User: What is the target, and where does the binder sit?

Expert: It is a putative lipoprotein from a Campylobacterota bacterium, possibly a single domain of it. The site spans several strands, adjoining loops and a bit of helix. The complexes are models, so structures and binding outcomes alike are predicted, not measured.

User: The target sequence is: MKPQPKKESWVVLIKSPKIKFHDIGYIIKDGEDVTLQLYSAGTAVESFEINHFICTRDGCMRKSSFNAEYLNSAYDDDLLKDLLMRRPIFDGKNLQKLQDGFEQKIKSKEYDILYKVTVDTLYFKDKKNHILFKLKRQ

The starting nanobody is: QVQLQESGGGLVQAGGSLRLSCAASGSISSMDRMGWYRQAPGKQREFVAISSGRGTFYAGSVKGRFTISRDNAKNTVYLQMNSLEPEDTAVYYCNVRRFVDSYWGQGTQVTVSA

The predicted pose of the binder on its target:
């Protein structure tokens, strides 16, 4: 009998050109597969399922296509997965350990990222692309 | 609620063809994700083919040999399997994802003899 995937409740804030959201989300991990489900007033309004592809309410697409449409085409393929798993991005570039987590500051011509993870929070901001993604454990 | 029933499995010689069908008990729409997965004895279930509103995708091991299709008017999804190999032997499962809800069929056995 296979155990149920772990489901974690988070307050999710997304501010980006494509998505604006501030309410309850659930992160569901099943091995290396991860899903973010977004709820507004108790109703599911979006889902991002990351497996071999990224699947949204509208369908599945390659990870690079997702980045080009929803994030930034210069991001690596694993960026969204790494955010939802709350682990280092860009293969750990510029990682600095903190007392209660870690942070990365990553700057290029295409993005200007501050990324900070603690036990109970996640903060991701790309100043150049106007993307803010925050998690707070509920 | 969606209930799924697979059919069309069986025994076939290598190089042969089979067509699997999956009938759904409720209406399906162009936005529903539909897929085929398979599980060989002692192995984990693996992705075979997905049809979604944004595109169709195949596992590398079946690309060019298998074709997923759907008939929304008949609430049915198909998997055309050509140039079958013994390594394609498995139980094949139909899956429908309706937004956050996922439904699975009971599976149909495909056996490819050398």
């Amino acid at each position: 009998m296979k155990p149920q995937p772990k489901k974690e409740s988070w307050v999710v804030l997304i501010k980006s050109p494509k998505i604006k959201f501030h309410d309850i989300g659930y992160i569901i991990k099943d091995g290396e597969d991860v899903t973010l489900q977004l709820y507004s007033a108790g109703t599911a309004v979006e889902s991002f399922e990351i497996n071999h592809f990224i699947c949204t309410r509208d369908g599945c697409m390659r990870k690079s296509s997702f980045n080009a449409e929803y994030l930034n085409s210069a991001y690596d393929d694993d960026l969204l997965k790494d955010l939802l798993m709350r682990r280092p991005i860009f293969d750990g570039k510029n990682l600095q350990k903190l007392q209660d987590g870690f942070e990365q500051k990553i700057k290029s011509k295409e993005y200007d990222i501050l990324y900070k993870v603690t036990v109970d929070t996640l903060y991701f901001k790309d100043k150049k692309n106007h993307i803010l993604f925050k998690l707070k454990r509920q | 609620q969606v209930q799924l029933q697979e059919s069309g499995g069986g025994l076939v010689q290598a190089g042969g063809s089979l067509r699997l069908s999956c009938a759904a008990s409720g209406s399906i729409s162009s936005m529903d994700r539909m897929g085929w997965y398979r599980q060989a004895p002692g192995k984990q279930r693996e992705f075979v083919a997905i049809s979604s509103g944004r595109g169709t995708f195949y596992a590398g091991s079946v690309k060019g040999r298998f074709t997923i299709s759907r008939d929304n008017a008949k609430n049915t999804v198909y998997l055309q399997m050509n140039s079958l190999e013994p390594e394609d032997t498995a139980v094949y499962y139909c899956n429908v994802r309706r937004f956050v809800d996922s439904y699975w069929g009971q599976g149909t056995q495909v056996t490819v003899s050398a």

Numbering runs sequentially along each chain, without an antibody scheme. How does the binder fare with p.Gly53Glu, p.Arg97Glu and p.Phe99Pro?

Expert: Gly53 in CDR2 grazes target Asp58 and Gly59. In CDR3, Arg97 forms a salt bridge with target Glu49, while Phe99 lies against target Ala44 through Ser47 and Arg57. The mutant ranks far worse than the start, which remains the incumbent. No reliable pose emerges; charge reversal beside Glu49 and loss of the aromatic ring are plausible causes.

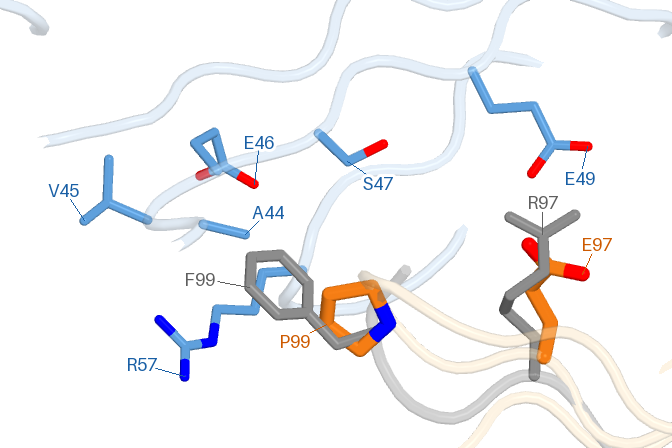
Changes p.Phe99Pro and p.Arg97Glu overlaid on the earlier pose near target Ala44 through Ser47, Glu49 and Arg57, with old side chains gray, new ones orange and target residues blue. Here and below, any dashes link polar atoms that lie close in one sampled model; some don't hold up in repeat predictions, and the text doesn't count them.

User: What about p.Arg54Phe, p.Phe57Trp and p.Phe99Glu?

Expert: In CDR2, Arg54 rests on target Asp58, Gly59 and Met61 and pairs with Glu69; Phe57 covers target Phe53 and Cys60 through Arg62. Phe99 lines the strand. The calculation strongly disfavors this mutant and cannot place it with confidence. Phenylalanine cannot replace a salt bridge, and Glu99 may be repelled by target Glu46.

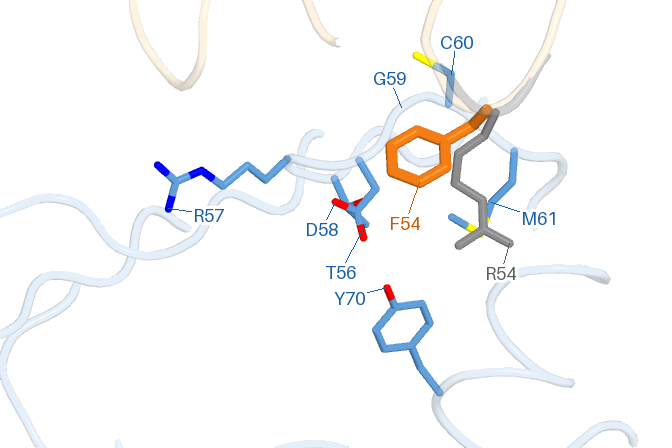
Change p.Arg54Phe overlaid on the earlier pose near target Asp58, Met61 and Tyr70.

User: And p.Ile50Phe, p.Arg54Val and p.Arg97Tyr?

Expert: Ile50 in CDR2 just brushes target Cys60, and the arginines pair with target Glu69 and Glu49. This combination is predicted to be highly deleterious. Its pose is uncertain, perhaps because both glutamates lose a partner.

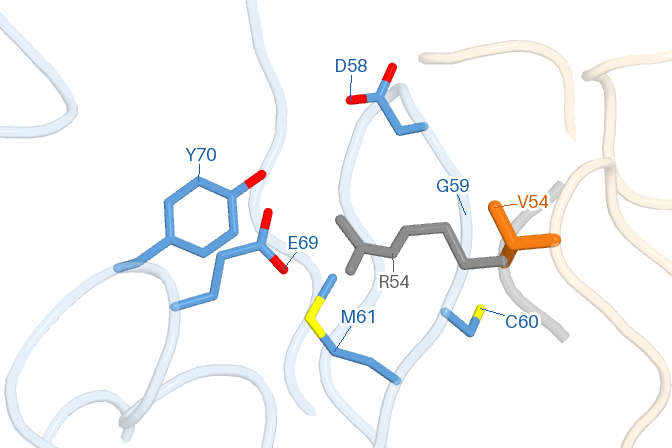
Change p.Arg54Val overlaid on the earlier pose near target Met61 and Glu69.

User: How do p.Met31Trp, p.Ser52Gln and p.Val100Met compare?

Expert: Met31 in CDR1 skims target Arg57 and Asp58. Ser52 sits against target Gly59 and Cys60, hydrogen bonding to the latter's backbone, and Val100 meets target Gln37. By the score, the mutant is far inferior. It has no dependable pose; glutamine may be too long for serine's close approach.

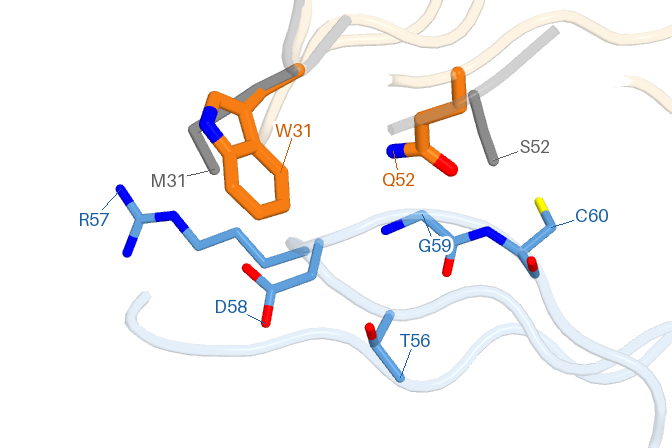
Changes p.Ser52Gln and p.Met31Trp overlaid on the earlier pose near target Thr56 through Cys60.

User: What of p.Ser52Arg, p.Arg54Leu and p.Arg97Asn?

Expert: The original residues supply the hydrogen bond to target Cys60 and the bridges to Glu69 and Glu49. The mutant ranks much worse. The model settles on no pose, possibly because three polar anchors change at once.

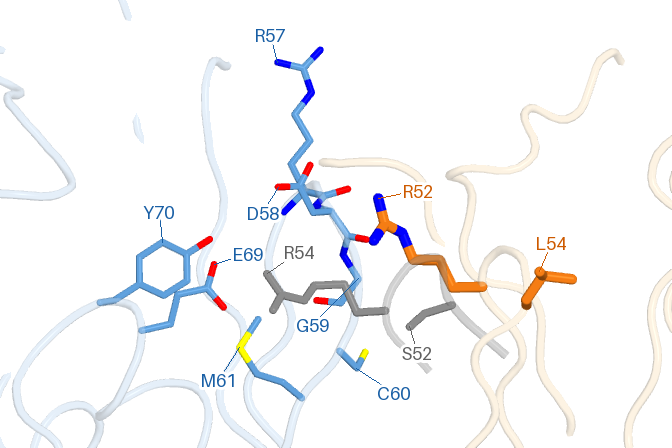
Changes p.Ser52Arg and p.Arg54Leu overlaid on the earlier pose near target Gly59, Cys60 and Glu69.

User: Suppose the changes are p.Arg54Lys, p.Phe57Ile and p.Val100Leu?

Expert: Arg54 pairs with target Glu69, Phe57 covers the patch around target Phe53 and Met61, and Val100 touches target Gln37. The calculation favors this mutant, making it the incumbent. Lys54 keeps the bridge and packing, Ile57 holds the patch except Arg62, and Leu100 also reaches target Ala44. Ser52 loses its packing against target Cys60. Preserved chemistry with a longer reach at 100 may explain the gain, though no change is isolated.

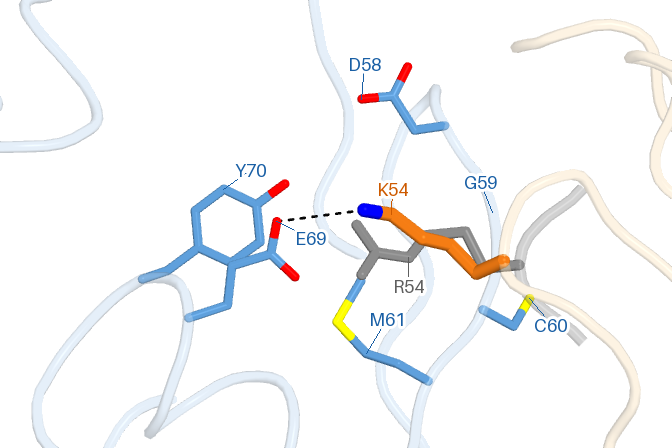
Change p.Arg54Lys near target Asp58, Met61 and Glu69.

User: From there, what do p.Gly53Ser, p.Lys54Met and p.Phe99Asn do?

Expert: Gly53 lies lightly against target Asp58 and Gly59, Lys54 bridges to target Glu69, and Phe99 covers target Ala44 through Glu46 and Arg57. The set is predicted to be strongly deleterious. No convincing complex forms. Methionine has lysine's reach without its charge, and asparagine offers little nonpolar surface; either could be costly.

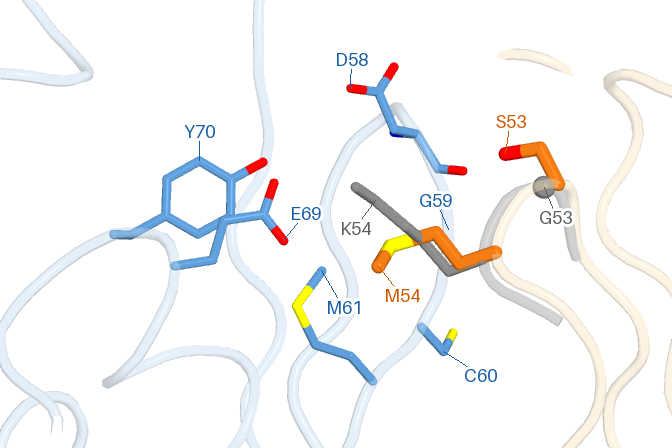
Changes p.Lys54Met and p.Gly53Ser overlaid on the earlier pose near target Asp58, Gly59 and Glu69.

User: And p.Ser29Asn, p.Met31Lys and p.Phe99Met?

Expert: Ser29 and Met31, both in CDR1, have no stable target contact in the incumbent, while Phe99 lies along the target's Ala44 strand. This mutant ranks far worse. Its placement is unreliable, and the contacts do not explain why.

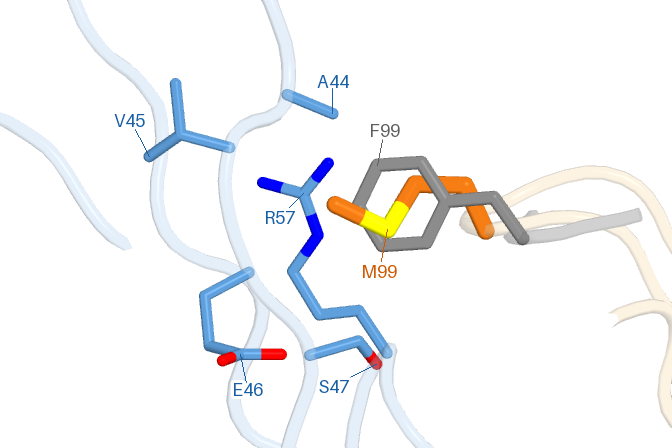
Change p.Phe99Met near target Ala44 through Ser47 and Arg57.

User: What about p.Met31Lys and p.Phe99Met with p.Arg33Ala?

Expert: Met31 and Phe99 start as before; Arg33 in CDR1 bridges to target Glu49 and leans on Cys55 and Cys60. The mutant is superior by the score and becomes the incumbent. Lys31 pairs with target Asp58. Met99 contacts target Ala44, Glu46 and Arg57, with a backbone hydrogen bond to Ser47. Ala33 only grazes target Cys60, but Arg97 gains packing on target Glu49 and Cys55, and Ile57 reaches target Arg62. Removing Arg33 may relieve crowding of positive charges, although this mutant also differs from the preceding one by keeping Ser29.

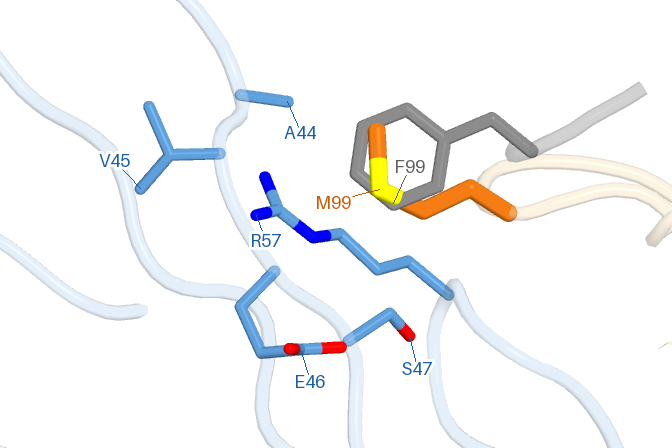
Change p.Phe99Met beside target Ala44, Glu46, Ser47 and Arg57.

User: How about p.Gly53Lys, p.Lys54His and p.Arg97Met?

Expert: Gly53 borders target Asp58, while Lys54 and Arg97 pair with target Glu69 and Glu49. The calculation heavily disfavors the mutant. The pose is doubtful, plausibly because methionine and mostly neutral histidine cannot sustain those bridges.

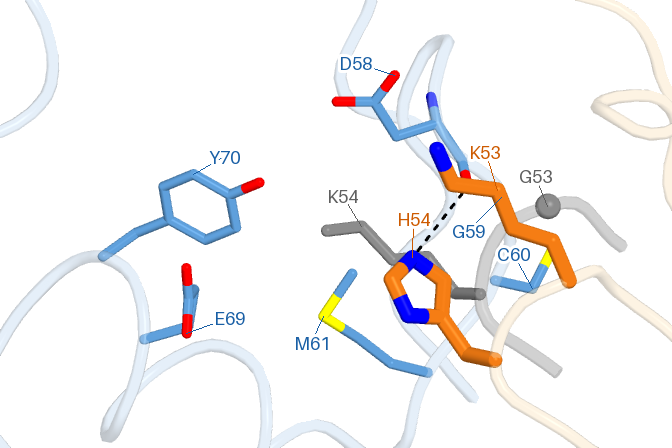
Changes p.Lys54His and p.Gly53Lys near target Asp58, Gly59 and Glu69.

User: Then p.Gly53Leu, p.Tyr58Asn and p.Arg97Tyr?

Expert: Gly53 and Tyr58 in CDR2 make only glancing contacts, the latter with target Arg62. Arg97 engages target Glu49 and Cys55. This mutant is far inferior by the score and lacks a trustworthy pose. With Arg33 gone, replacing Arg97 probably leaves Glu49 unpaired.

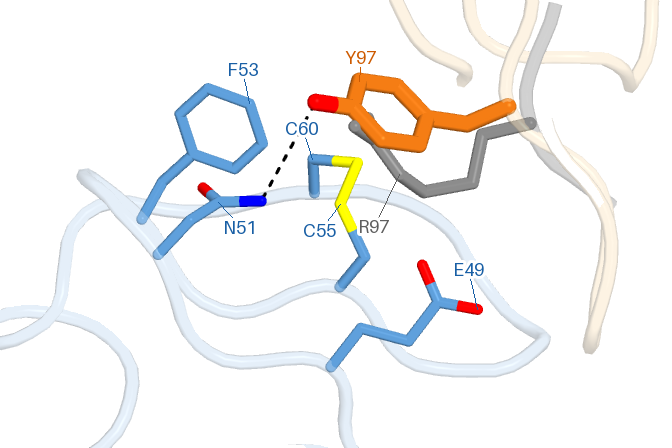
Change p.Arg97Tyr near target Glu49, Phe53 and Cys55.

User: What happens with p.Gly53Arg, p.Lys54Gln and p.Ile57Glu?

Expert: Gly53 skirts the target's Asp58 loop, Lys54 pairs with target Glu69, and Ile57 rests on target Phe53, Met61 and Arg62. The mutant ranks much worse, with no secure placement. A positive charge one position over may not replace Lys54, and glutamate should suit the largely nonpolar patch poorly.

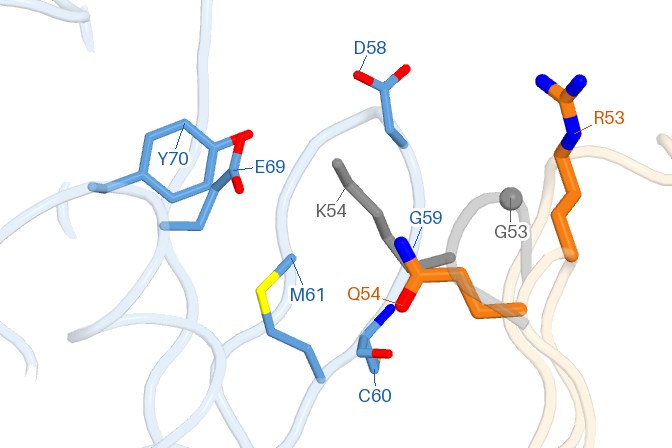
Changes p.Lys54Gln and p.Gly53Arg near target Asp58, Met61 and Glu69.

User: And p.Gly53His, p.Tyr58Glu and p.Met99Asp?

Expert: Gly53 and Tyr58 hardly touch the target, whereas Met99 contacts target Ala44, Glu46, Ser47 and Arg57. Together the changes are predicted to be very deleterious. His53 packs against target Asp58 and hydrogen bonds to its backbone, but Glu58 makes no lasting contact and Asp99 only brushes target Arg57. Leu100 trades target Gln37 for Ser47, and Ser52 and Arg97 lose some packing. Lost coverage of the strand likely outweighs the new bond.

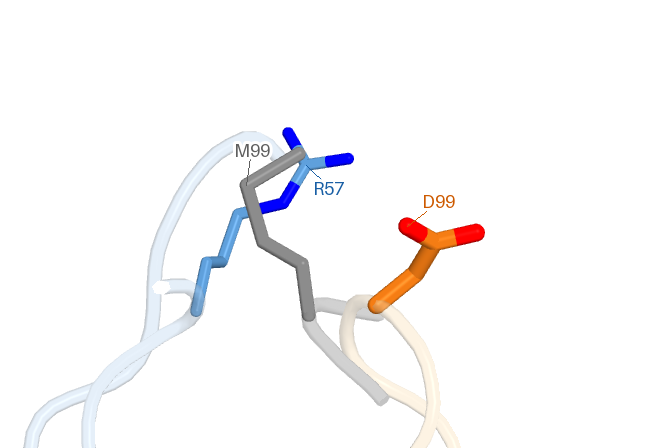
Change p.Met99Asp near target Arg57, with the old binder overlaid on the new pose.

User: What do p.Gly53Ala, p.Met99Gly and p.Leu100Tyr give?

Expert: Gly53 grazes the loop, Met99 lines the strand, and Leu100 touches target Gln37 and Ala44. The calculation strongly disfavors this mutant. Ala53 barely reaches target Asp58 and Gly99 loses contact. Tyr100 takes over target Ala44 through Ser47 and Arg57, hydrogen bonding to the Val45 and Glu46 backbone. However, it leaves Gln37, and Lys31 loses its bridge to target Asp58. One large residue apparently cannot do the work of two here.

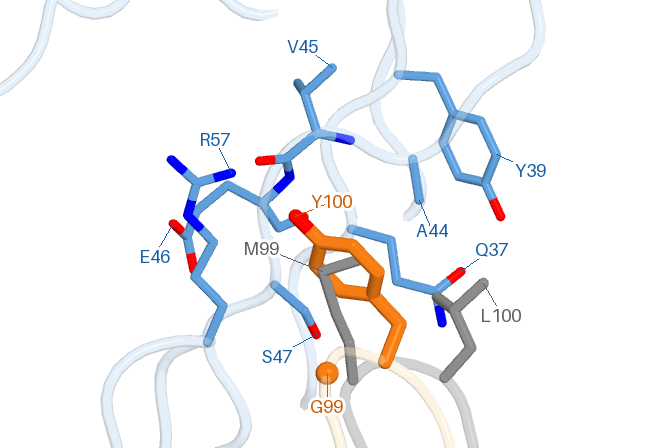
Changes p.Leu100Tyr and p.Met99Gly near target Gln37, Ala44 through Ser47 and Arg57.

User: How do p.Ile50Ala, p.Ile57Tyr and p.Tyr58Phe fare?

Expert: Ile50 now contacts target Phe53 and Cys60, Ile57 covers target Phe53, Met61 and Arg62, and Tyr58 skims that arginine. The mutant ranks far worse and cannot be placed reliably. Trimming Ile50 may leave a gap; ring size alone is a weak explanation at 57, where the start has phenylalanine.

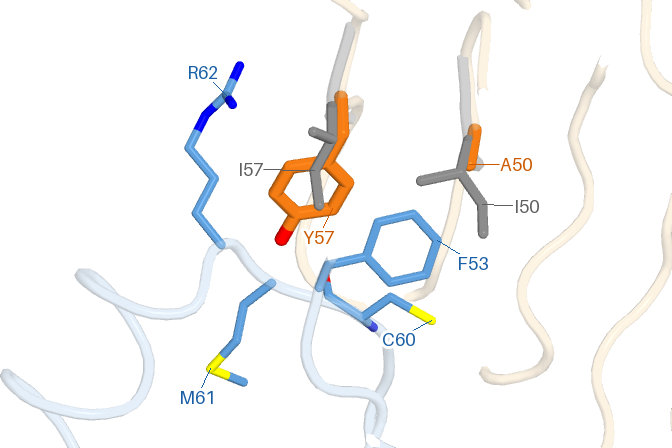
Changes p.Ile57Tyr and p.Ile50Ala overlaid on the earlier pose near target Phe53 and Cys60 through Arg62.

User: What about p.Lys31Trp, p.Lys54Arg and p.Met99Lys?

Expert: The lysines pair with target Asp58 and Glu69, and Met99 lies between the strand and target Arg57. By the score, this mutant is greatly inferior. Arg54 preserves lysine's contacts, so suspicion falls elsewhere: Trp31 gives up the salt bridge, and Lys99 puts positive charge near target Arg57. Leu100 also shifts from target Gln37 to Ser47.

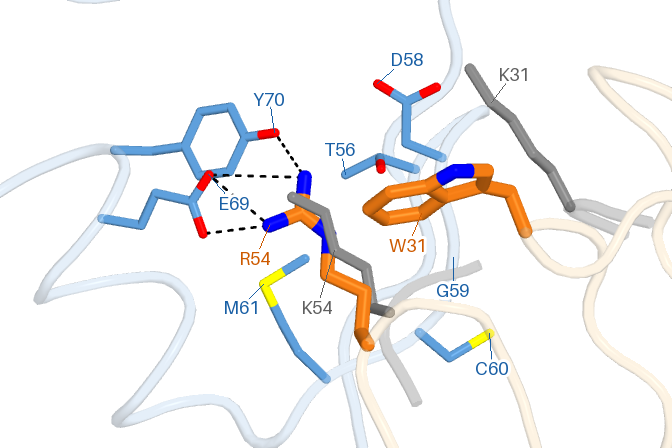
Changes p.Lys54Arg and p.Lys31Trp near target Asp58, Gly59 and Glu69.

User: And p.Ser29Asn, p.Asp32Tyr and p.Gly53Ser?

Expert: Ser29 and Asp32 in CDR1 have no steady contacts, and Gly53 grazes target Asp58 and Gly59. The set is predicted to be beneficial and becomes the incumbent. Ser53 hydrogen bonds to the backbone of target Asp58, while Asn29 and Tyr32 stay clear of the target. Arg98 gains a hydrogen bond to the target Arg57 backbone. Met99 adds target Val45 but loses its bond to Ser47, and Arg97 loses packing while keeping its bridge. The new bonds to the loop may explain the gain, though indirect CDR1 effects remain possible.

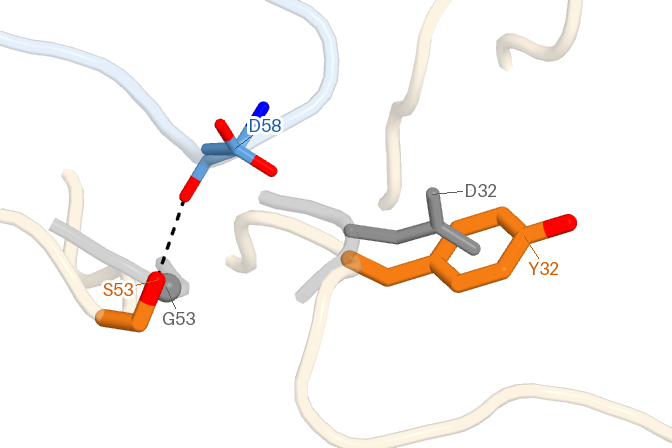
Changes p.Gly53Ser and p.Asp32Tyr, with target Asp58.

User: Which design is best overall?

Expert: This incumbent, which ranks far better than the start and has a confidently predicted interface. It carries p.Ser29Asn, p.Met31Lys, p.Asp32Tyr, p.Arg33Ala, p.Gly53Ser, p.Arg54Lys, p.Phe57Ile, p.Phe99Met and p.Val100Leu.

Its sequence is: QVQLQESGGGLVQAGGSLRLSCAASGSINSKYAMGWYRQAPGKQREFVAISSSKGTIYAGSVKGRFTISRDNAKNTVYLQMNSLEPEDTAVYYCNVRRMLDSYWGQGTQVTVSA

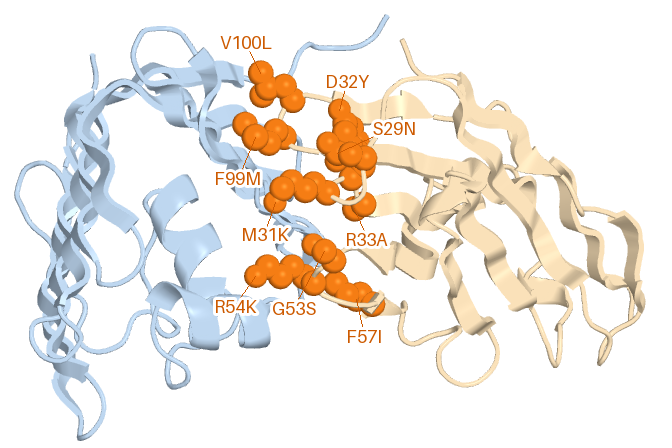
The whole final complex, with the target pale blue, the binder pale orange and side chains that differ from the start as orange spheres.

User: So what does this target want from a binder?

Expert: The predictions favor positive side chains facing three target acids: Lys31 at Asp58, lysine or arginine at 54 for Glu69, and Arg97 at Glu49. A second arginine at 33 appears dispensable. Small polar Ser52 and Ser53 suit the target loop's backbone, which Arg98 also engages.

Nonpolar packing carries the rest. The binder's Phe47, Ile50 and Ile57 gather around target Phe53, Met99 covers the strand from target Ala44 to Ser47, and Leu100 reaches target Gln37 and Ala44.

The calculations argue against removing the positive charge at 54 or 97, enlarging 52, or putting a charged or very small residue at 99. Since every mutant combines changes, these preferences are inferences, and context matters: Lys31, Ser53 and Met99 each appear in both favored and disfavored designs.